# Side-chain swaps in a minibinder against Acb1

The starting design was an 83-residue helical minibinder set against the anti-CBASS protein Acb1, possibly represented here by a single domain. All structures and outcomes were predicted, and none was measured.

Target sequence: MTPFRESVKGTYAAVKFTEDTLDRIEKLQEFYDLPNAVPRDKLHSTILYSRVYVPFIPEEGEKFLGSLCHLKVFETQSGTNALVLAFESDYMQFRHDIGTALGATWDYPEYVPHITLSYDVGARKFGTDLEFDLEIVRSHEYVEDLDLEWTTKL

Starting design: QPPPPLSPDQMAKIADAMAAYFNRLKKRRRGGGEEDQLIAEIEWLMQQAKKMKKSGDDDDEEEFQNLLLQIFILLSKLEKALQ

Structure prediction before any mutation:
């Protein structure tokens, strides 16, 4: 078995959003006056973070993904408290399941579609049971190679 | 490097993902003509796909792929009807 470089090539897949969806997300970020707000051009929602390569073909074109949203705070590995907008989406789950069918890995027991709104909200508290409507519309999907050891390749 | 062609096993797993998506959409049904007709049609096509999945015949691979495409089109129509 080749001992290093090619054995670590994985697959990253995600969606970008329409301008109208980005406008709605930015208004949400402004409403809460979020510290460390994720910039407009970095807003996305992950489909796959696979430690192995899969031949996932990104879809073009706009797609309504869902509208039922919840705010959640979770502690990252680095100890920060990220604020995410979790949203219910049968289609995002479907696309994730296509990736799994192709052999994709996923580091967690559950796939929850979400958009990171802030990299760190510190000690701020947000309601955990508040549901609200915000239409989430994808502009397109994209796929990138995930080079898990690229920093050690020389 | 171009990606390798999908294997029959991968195509079968994609069909399973479509079935899971269909089951999620069915939970959102409100009832009524268009939804009921689409659900019945999708159910029938999925049963045909299950029969083909068991055969493994190379001559059936194109027909299986066309069937999955038909199912995907109907799933898209069902999703729109449920919105």

The binder's first helix lay along a helical stretch of the target. Binder Lys13, Ile14, Ala17 and Met18 rested on target Ala101, Ile98, Asp97 and Phe94, respectively. Binder Tyr21 met target Asp90, Tyr91 and Phe94, Arg24 lay against Asp90 and Gln93, and Arg28 formed a salt bridge with Asp90.

From the binder's third helix, Phe72 touched target Phe94 and Glu79 paired with target Lys63. The binder's terminal Gln83 rested on target Phe64. Each mutant was built from the current lead, the best design to that point, and compared with it.

## 1. Ala17 to Gly and Leu25 to Tyr

Following these swaps, the complex was predicted to be far less stable. Binder Ala17 had rested on target Asp97, while Leu25 only grazed Asp90. The mutant had no reliable placement. Glycine removes a methyl group and can loosen a helix, but the added tyrosine bulk may also have mattered.

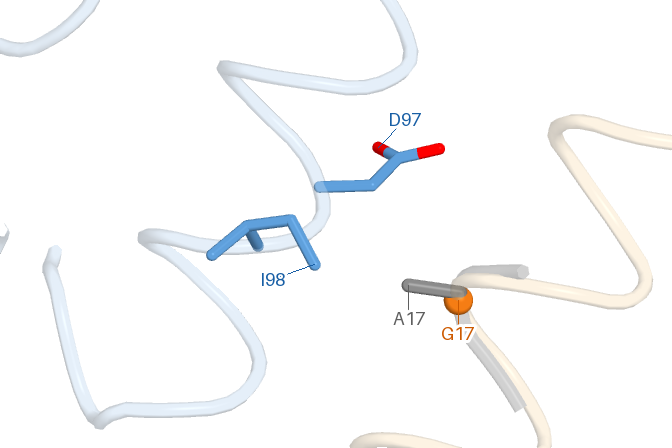
Ala17 to Gly, overlaid on the earlier pose near target Asp97 and Ile98, with the old side chain gray, the new one orange and target residues blue. The close-ups each come from a single predicted structure, whose polar contacts are dashed; some don't hold up in repeat predictions, and the text doesn't count them.

## 2. Ala17 to Glu and Arg24 to Asp

This pair seemed, in the prediction, to hurt binding severely. No dependable pose replaced the contacts of binder Ala17 with target Asp97 and of Arg24 with Asp90 and Gln93. Both swaps put negative charge beside target aspartates, so repulsion was plausible at either site.

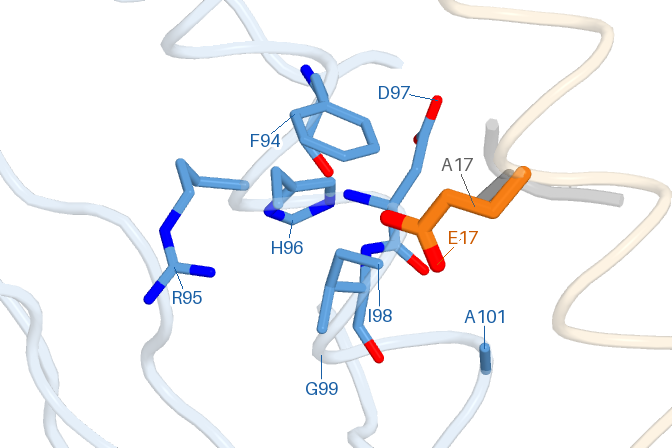
Ala17 to Glu, overlaid on the earlier pose near target Phe94, Asp97, Ile98 and Ala101.

## 3. Gln10 to Arg and Tyr21 to Met

This mutant lost much of its predicted affinity and could not be placed with confidence. Binder Gln10 had only brushed target Ala101 and Leu102, whereas Tyr21 had lain against Asp90, Tyr91 and Phe94. Flexible methionine may have replaced the flat ring poorly, although the arginine's effect was not separated.

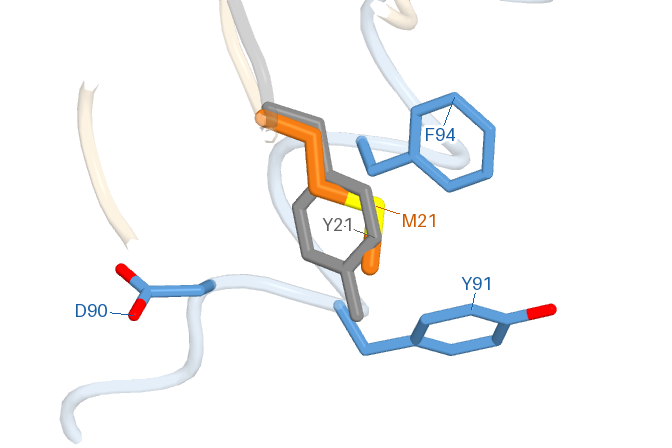
Tyr21 to Met, overlaid on the earlier pose near target Asp90, Tyr91 and Phe94.

## 4. Tyr21 to Asn and Gln83 to Trp

In this mutant, modelled recognition of the target was far poorer, and the pose was uncertain. Small, polar asparagine probably could not cover target Tyr91 and Phe94 as binder Tyr21 had. Tryptophan also replaced the binder glutamine that had touched target Phe64, so either swap could have contributed.

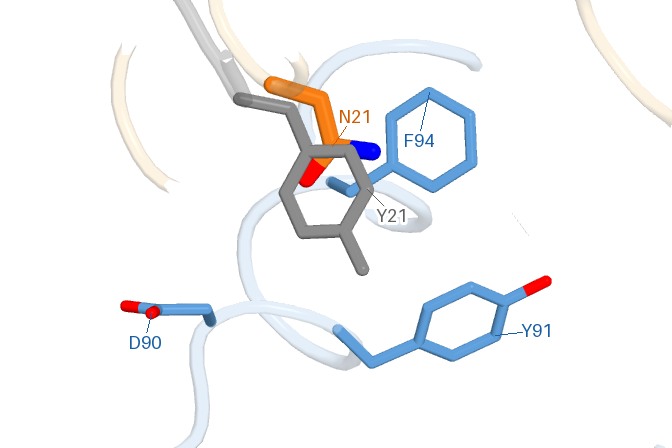
Tyr21 to Asn beside target Asp90, Tyr91 and Phe94.

## 5. Ala17 to Met and Ala20 to Gly

According to the structural model, these swaps sharply decreased binding. Binder Ala17 had sat against target Asp97, with Ala20 at that residue's fringe, and no trustworthy pose remained. Methionine may have crowded a close approach, or glycine may have weakened the helix.

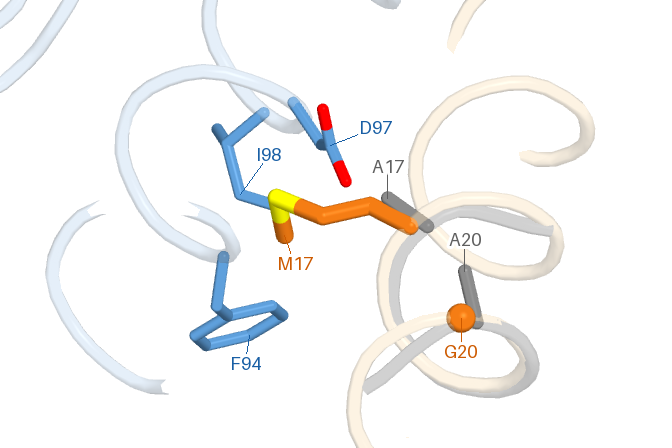
Ala17 to Met and Ala20 to Gly, overlaid on the earlier pose near target Phe94, Asp97 and Ile98.

## 6. Leu6 to Gly and Arg24 to Asn

With these swaps, the computed complex was much less stable and had no well-defined arrangement. Binder Leu6, in a loop, had made only glancing contact with target Leu102, while Arg24 had lain against Asp90 and Gln93. Asparagine lacks arginine's reach and positive charge, which probably suited this acidic surface, but the glycine could have shared responsibility.

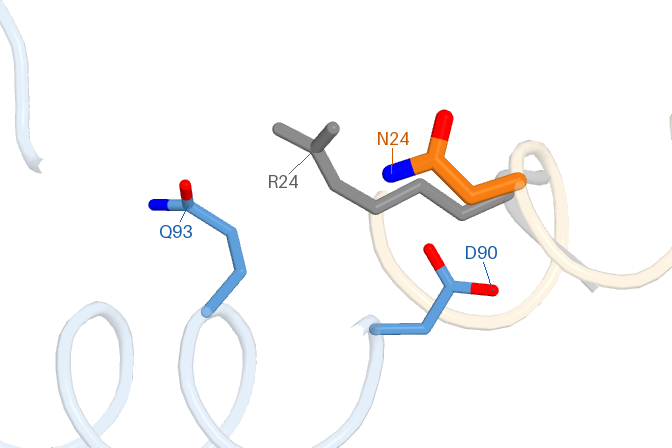
Arg24 to Asn, overlaid on the earlier pose near target Asp90 and Gln93.

## 7. Glu79 to Asp

This swap appeared to help predicted binding, and the mutant became the current lead. Binder residue 79 formed a salt bridge with target Lys63 both before and after. The shorter side chain may have held the charge with less freedom of movement, but the contacts alone did not explain the gain.

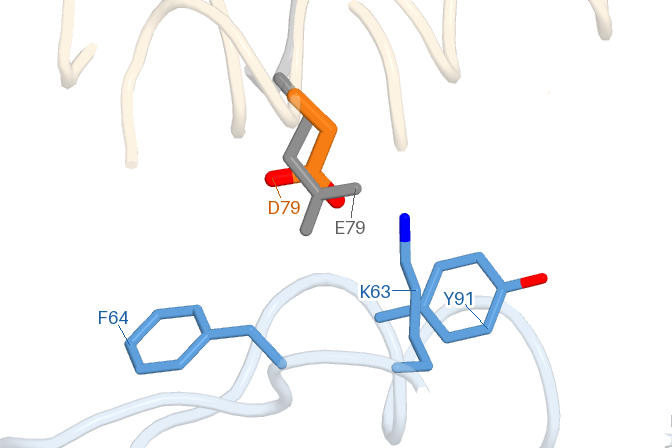
Glu79 to Asp beside target Lys63, Phe64 and Tyr91.

## 8. Ile14 to Phe

The Ile14 to Phe mutant suffered a large loss of predicted affinity. Binder Ile14 had nestled against target Ile98, and with phenylalanine no credible pose emerged. Both side chains are hydrophobic, so size or shape was the likely problem: the rigid ring may not have fitted between the helices.

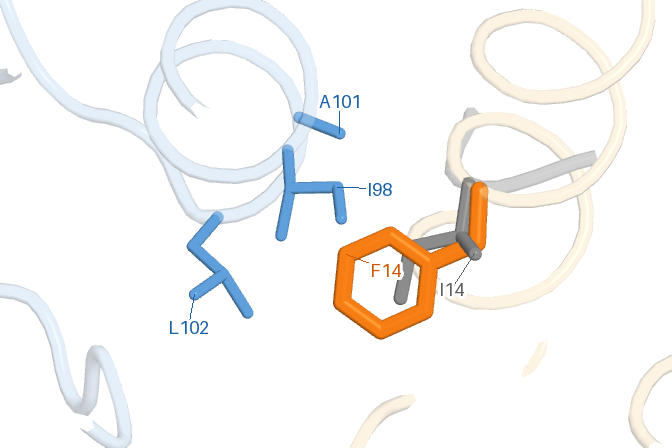
Ile14 to Phe beside target Ile98, Ala101 and Leu102.

## 9. Tyr21 to Glu and Gln83 to Phe

Predicted recognition of the target was much poorer in this mutant, whose placement was unresolved. Glutamate removed the binder ring that had met target Tyr91 and Phe94, and it risked repulsion from Asp90. The accompanying replacement of binder Gln83, next to target Phe64, prevented assigning the loss to one swap.

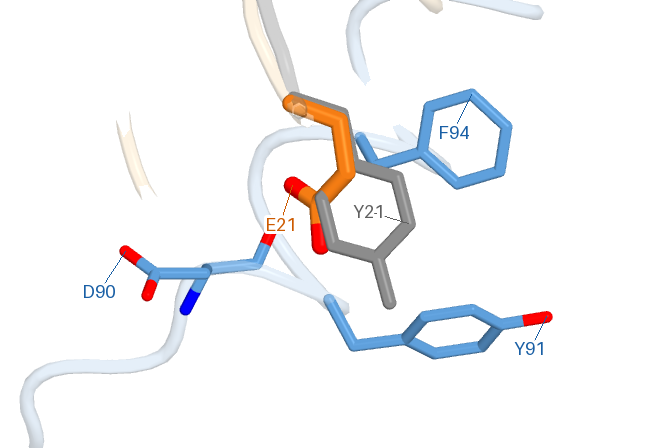
Tyr21 to Glu, overlaid on the earlier pose near target Asp90, Tyr91 and Phe94.

## 10. Tyr21 to Phe

According to the model, this swap left binding essentially unaffected, and it was not carried forward. Binder Phe21 lay against target Asp90, Tyr91 and Phe94 just as tyrosine had. The hydroxyl therefore seemed dispensable, with the six-membered ring supplying the useful contact.

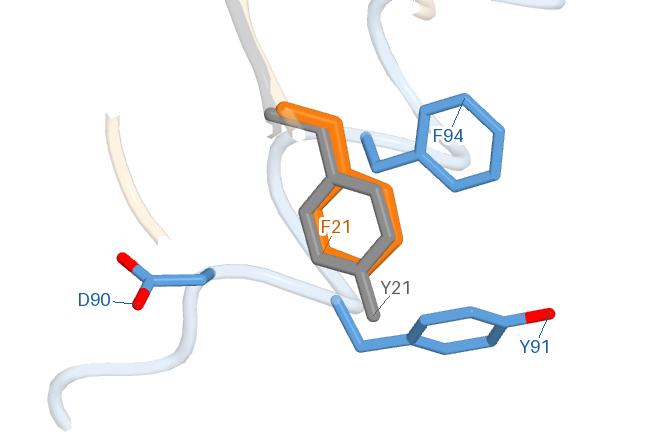
Tyr21 to Phe beside target Asp90, Tyr91 and Phe94.

## 11. Tyr21 to His and Gln83 to Leu

After these swaps, the complex was expected to be far less stable. Without a convincing pose, neither new binder residue could be assigned contacts. Histidine is aromatic but smaller and more polar than tyrosine or phenylalanine, and it may have covered target Tyr91 and Phe94 poorly. The effect of replacing binder Gln83 beside target Phe64 again could not be separated.

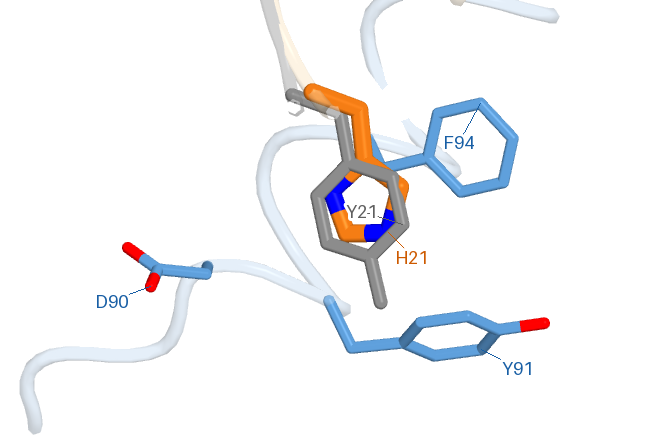
Tyr21 to His beside target Asp90, Tyr91 and Phe94.

## 12. Tyr21 to Phe and Ser76 to Tyr

Together these swaps seemed to help modelled binding, and both joined Asp79 in the current lead. Binder Phe21 retained the contacts with target Asp90, Tyr91 and Phe94. Binder Ser76 had made no lasting contact, whereas Tyr76 reached from the third helix to target Lys63 and Tyr91.

Because Tyr21 to Phe alone had been neutral, the gain probably came from Tyr76. Its ring could offer a broad surface to both the lysine's hydrocarbon chain and the target tyrosine.

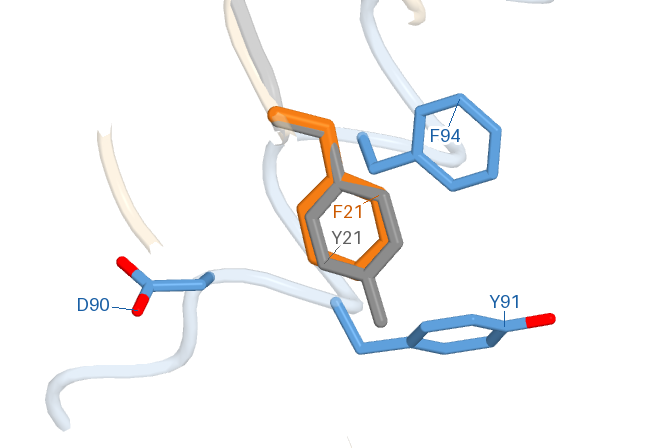
Tyr21 to Phe in the double mutant, beside target Asp90, Tyr91 and Phe94.

## 13. Met18 to Asn

This mutant lost a great deal of computed affinity. Binder Met18 had pressed against target Phe94, but Asn18 scarcely reached it. The short, polar amide probably left the aromatic ring poorly covered, and asparagine is also less suited to a helix.

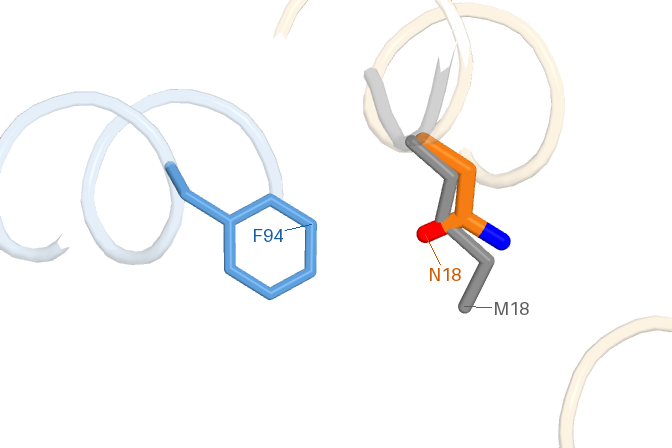
Met18 to Asn beside target Phe94.

## 14. Lys13 to Ile

In the Lys13 to Ile mutant, predicted recognition was far poorer. Binder Lys13 had lain against target Ala101, and no secure pose was found with isoleucine. Branching near the backbone or loss of positive charge may have mattered, but the single earlier contact did not explain so large an effect.

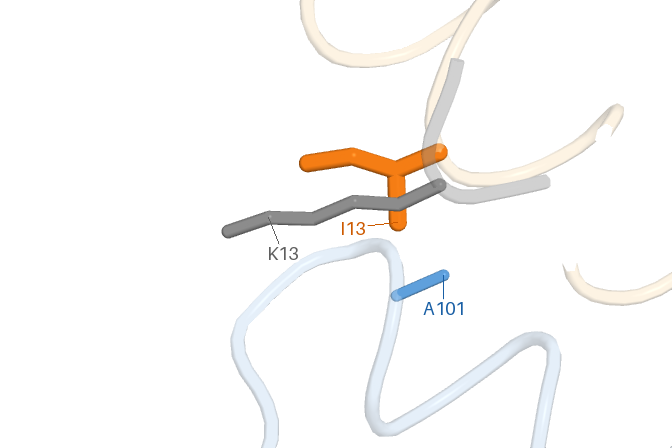
Lys13 to Ile beside target Ala101.

## 15. Arg29 to Ala and Phe72 to Glu

The structural model indicated that these swaps greatly decreased binding. Binder residue 29, in a loop, had no persistent target contact in either form. Binder Phe72 had rested on target Phe94, whereas Glu72 lost that contact and sat near the like charge of target Glu59.

Lost packing and repulsion were the likeliest causes, although neither swap was tested alone. A new hydrogen bond from binder Gln10 to the backbone of target Leu102 did not compensate.

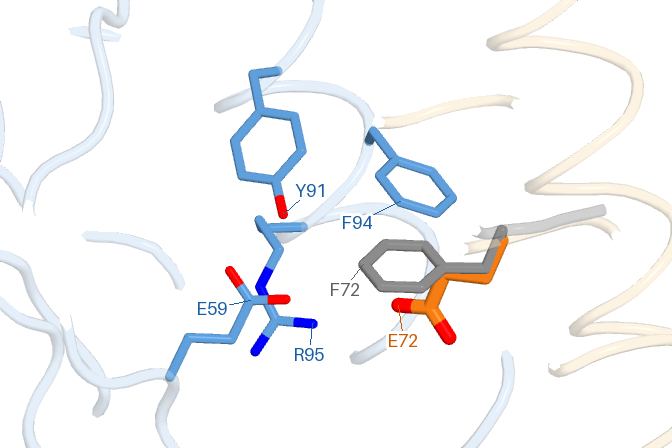
Phe72 to Glu beside target Glu59, Tyr91, Phe94 and Arg95.

## 16. Ala20 to Arg

Following this swap, the predicted complex was about equally stable, and the current lead was retained. Binder Ala20 had no consistent contact in that lead, while Arg20 formed a salt bridge with target Asp97. The bridge may have added little because it lay at the interface edge and binder Arg24 already paired with that aspartate.

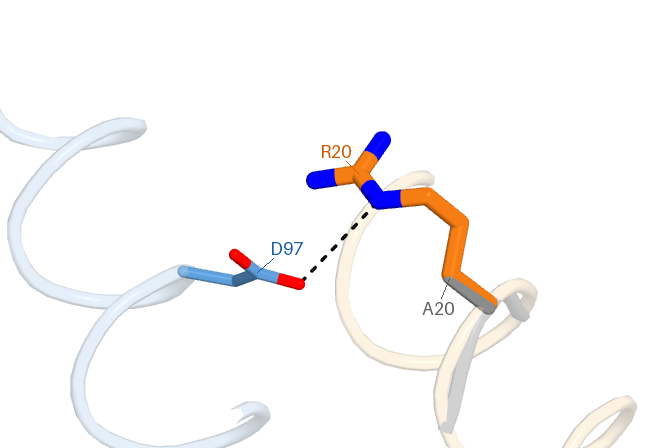
Ala20 to Arg beside target Asp97.

## What the target favored

The best design was mutant 12, carrying Tyr21 to Phe, Ser76 to Tyr and Glu79 to Asp. Its predicted binding was far better than that of the start, and its interface was modelled with confidence. That interface also included binder Pro3 against target Ile57.

Final design: QPPPPLSPDQMAKIADAMAAFFNRLKKRRRGGGEEDQLIAEIEWLMQQAKKMKKSGDDDDEEEFQNLLLQIFILLYKLDKALQ

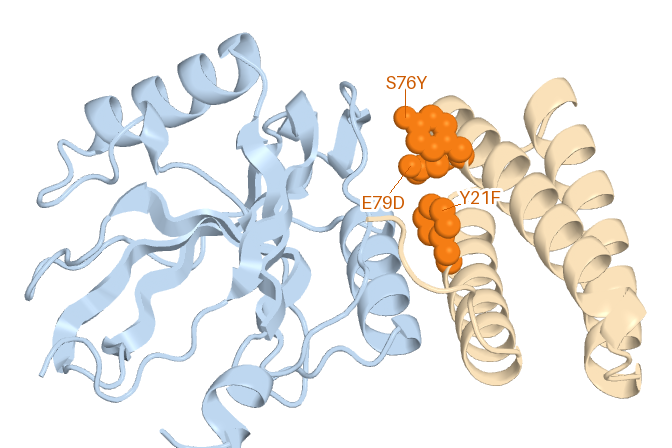
The final complex, with the target pale blue, the binder pale orange and the side chains that differ from the start shown as orange spheres.

The predictions favored hydrophobic cover for target Phe94, Tyr91 and Ile98. On the binder, this meant methionine at 18, phenylalanine or tyrosine at 21, phenylalanine at 72 and isoleucine at 14, with tyrosine at 76 extending the contact to target Lys63.

Around this core, they favored binder Asp79 opposite target Lys63, and were consistent with keeping Arg24 and Arg28 near target Asp90 and Asp97. Lysine at binder position 13 and a small alanine at 17 also appeared worth retaining. The evidence for positions 17, 24 and 72 came only from paired swaps, and Arg28 was never varied.

The predictions argued against small or polar residues over the target's aromatic rings, a bulky ring at binder position 14, isoleucine at 13, and acidic side chains near target Glu59, Asp90 or Asp97. An extra salt bridge from binder position 20 brought no clear predicted benefit.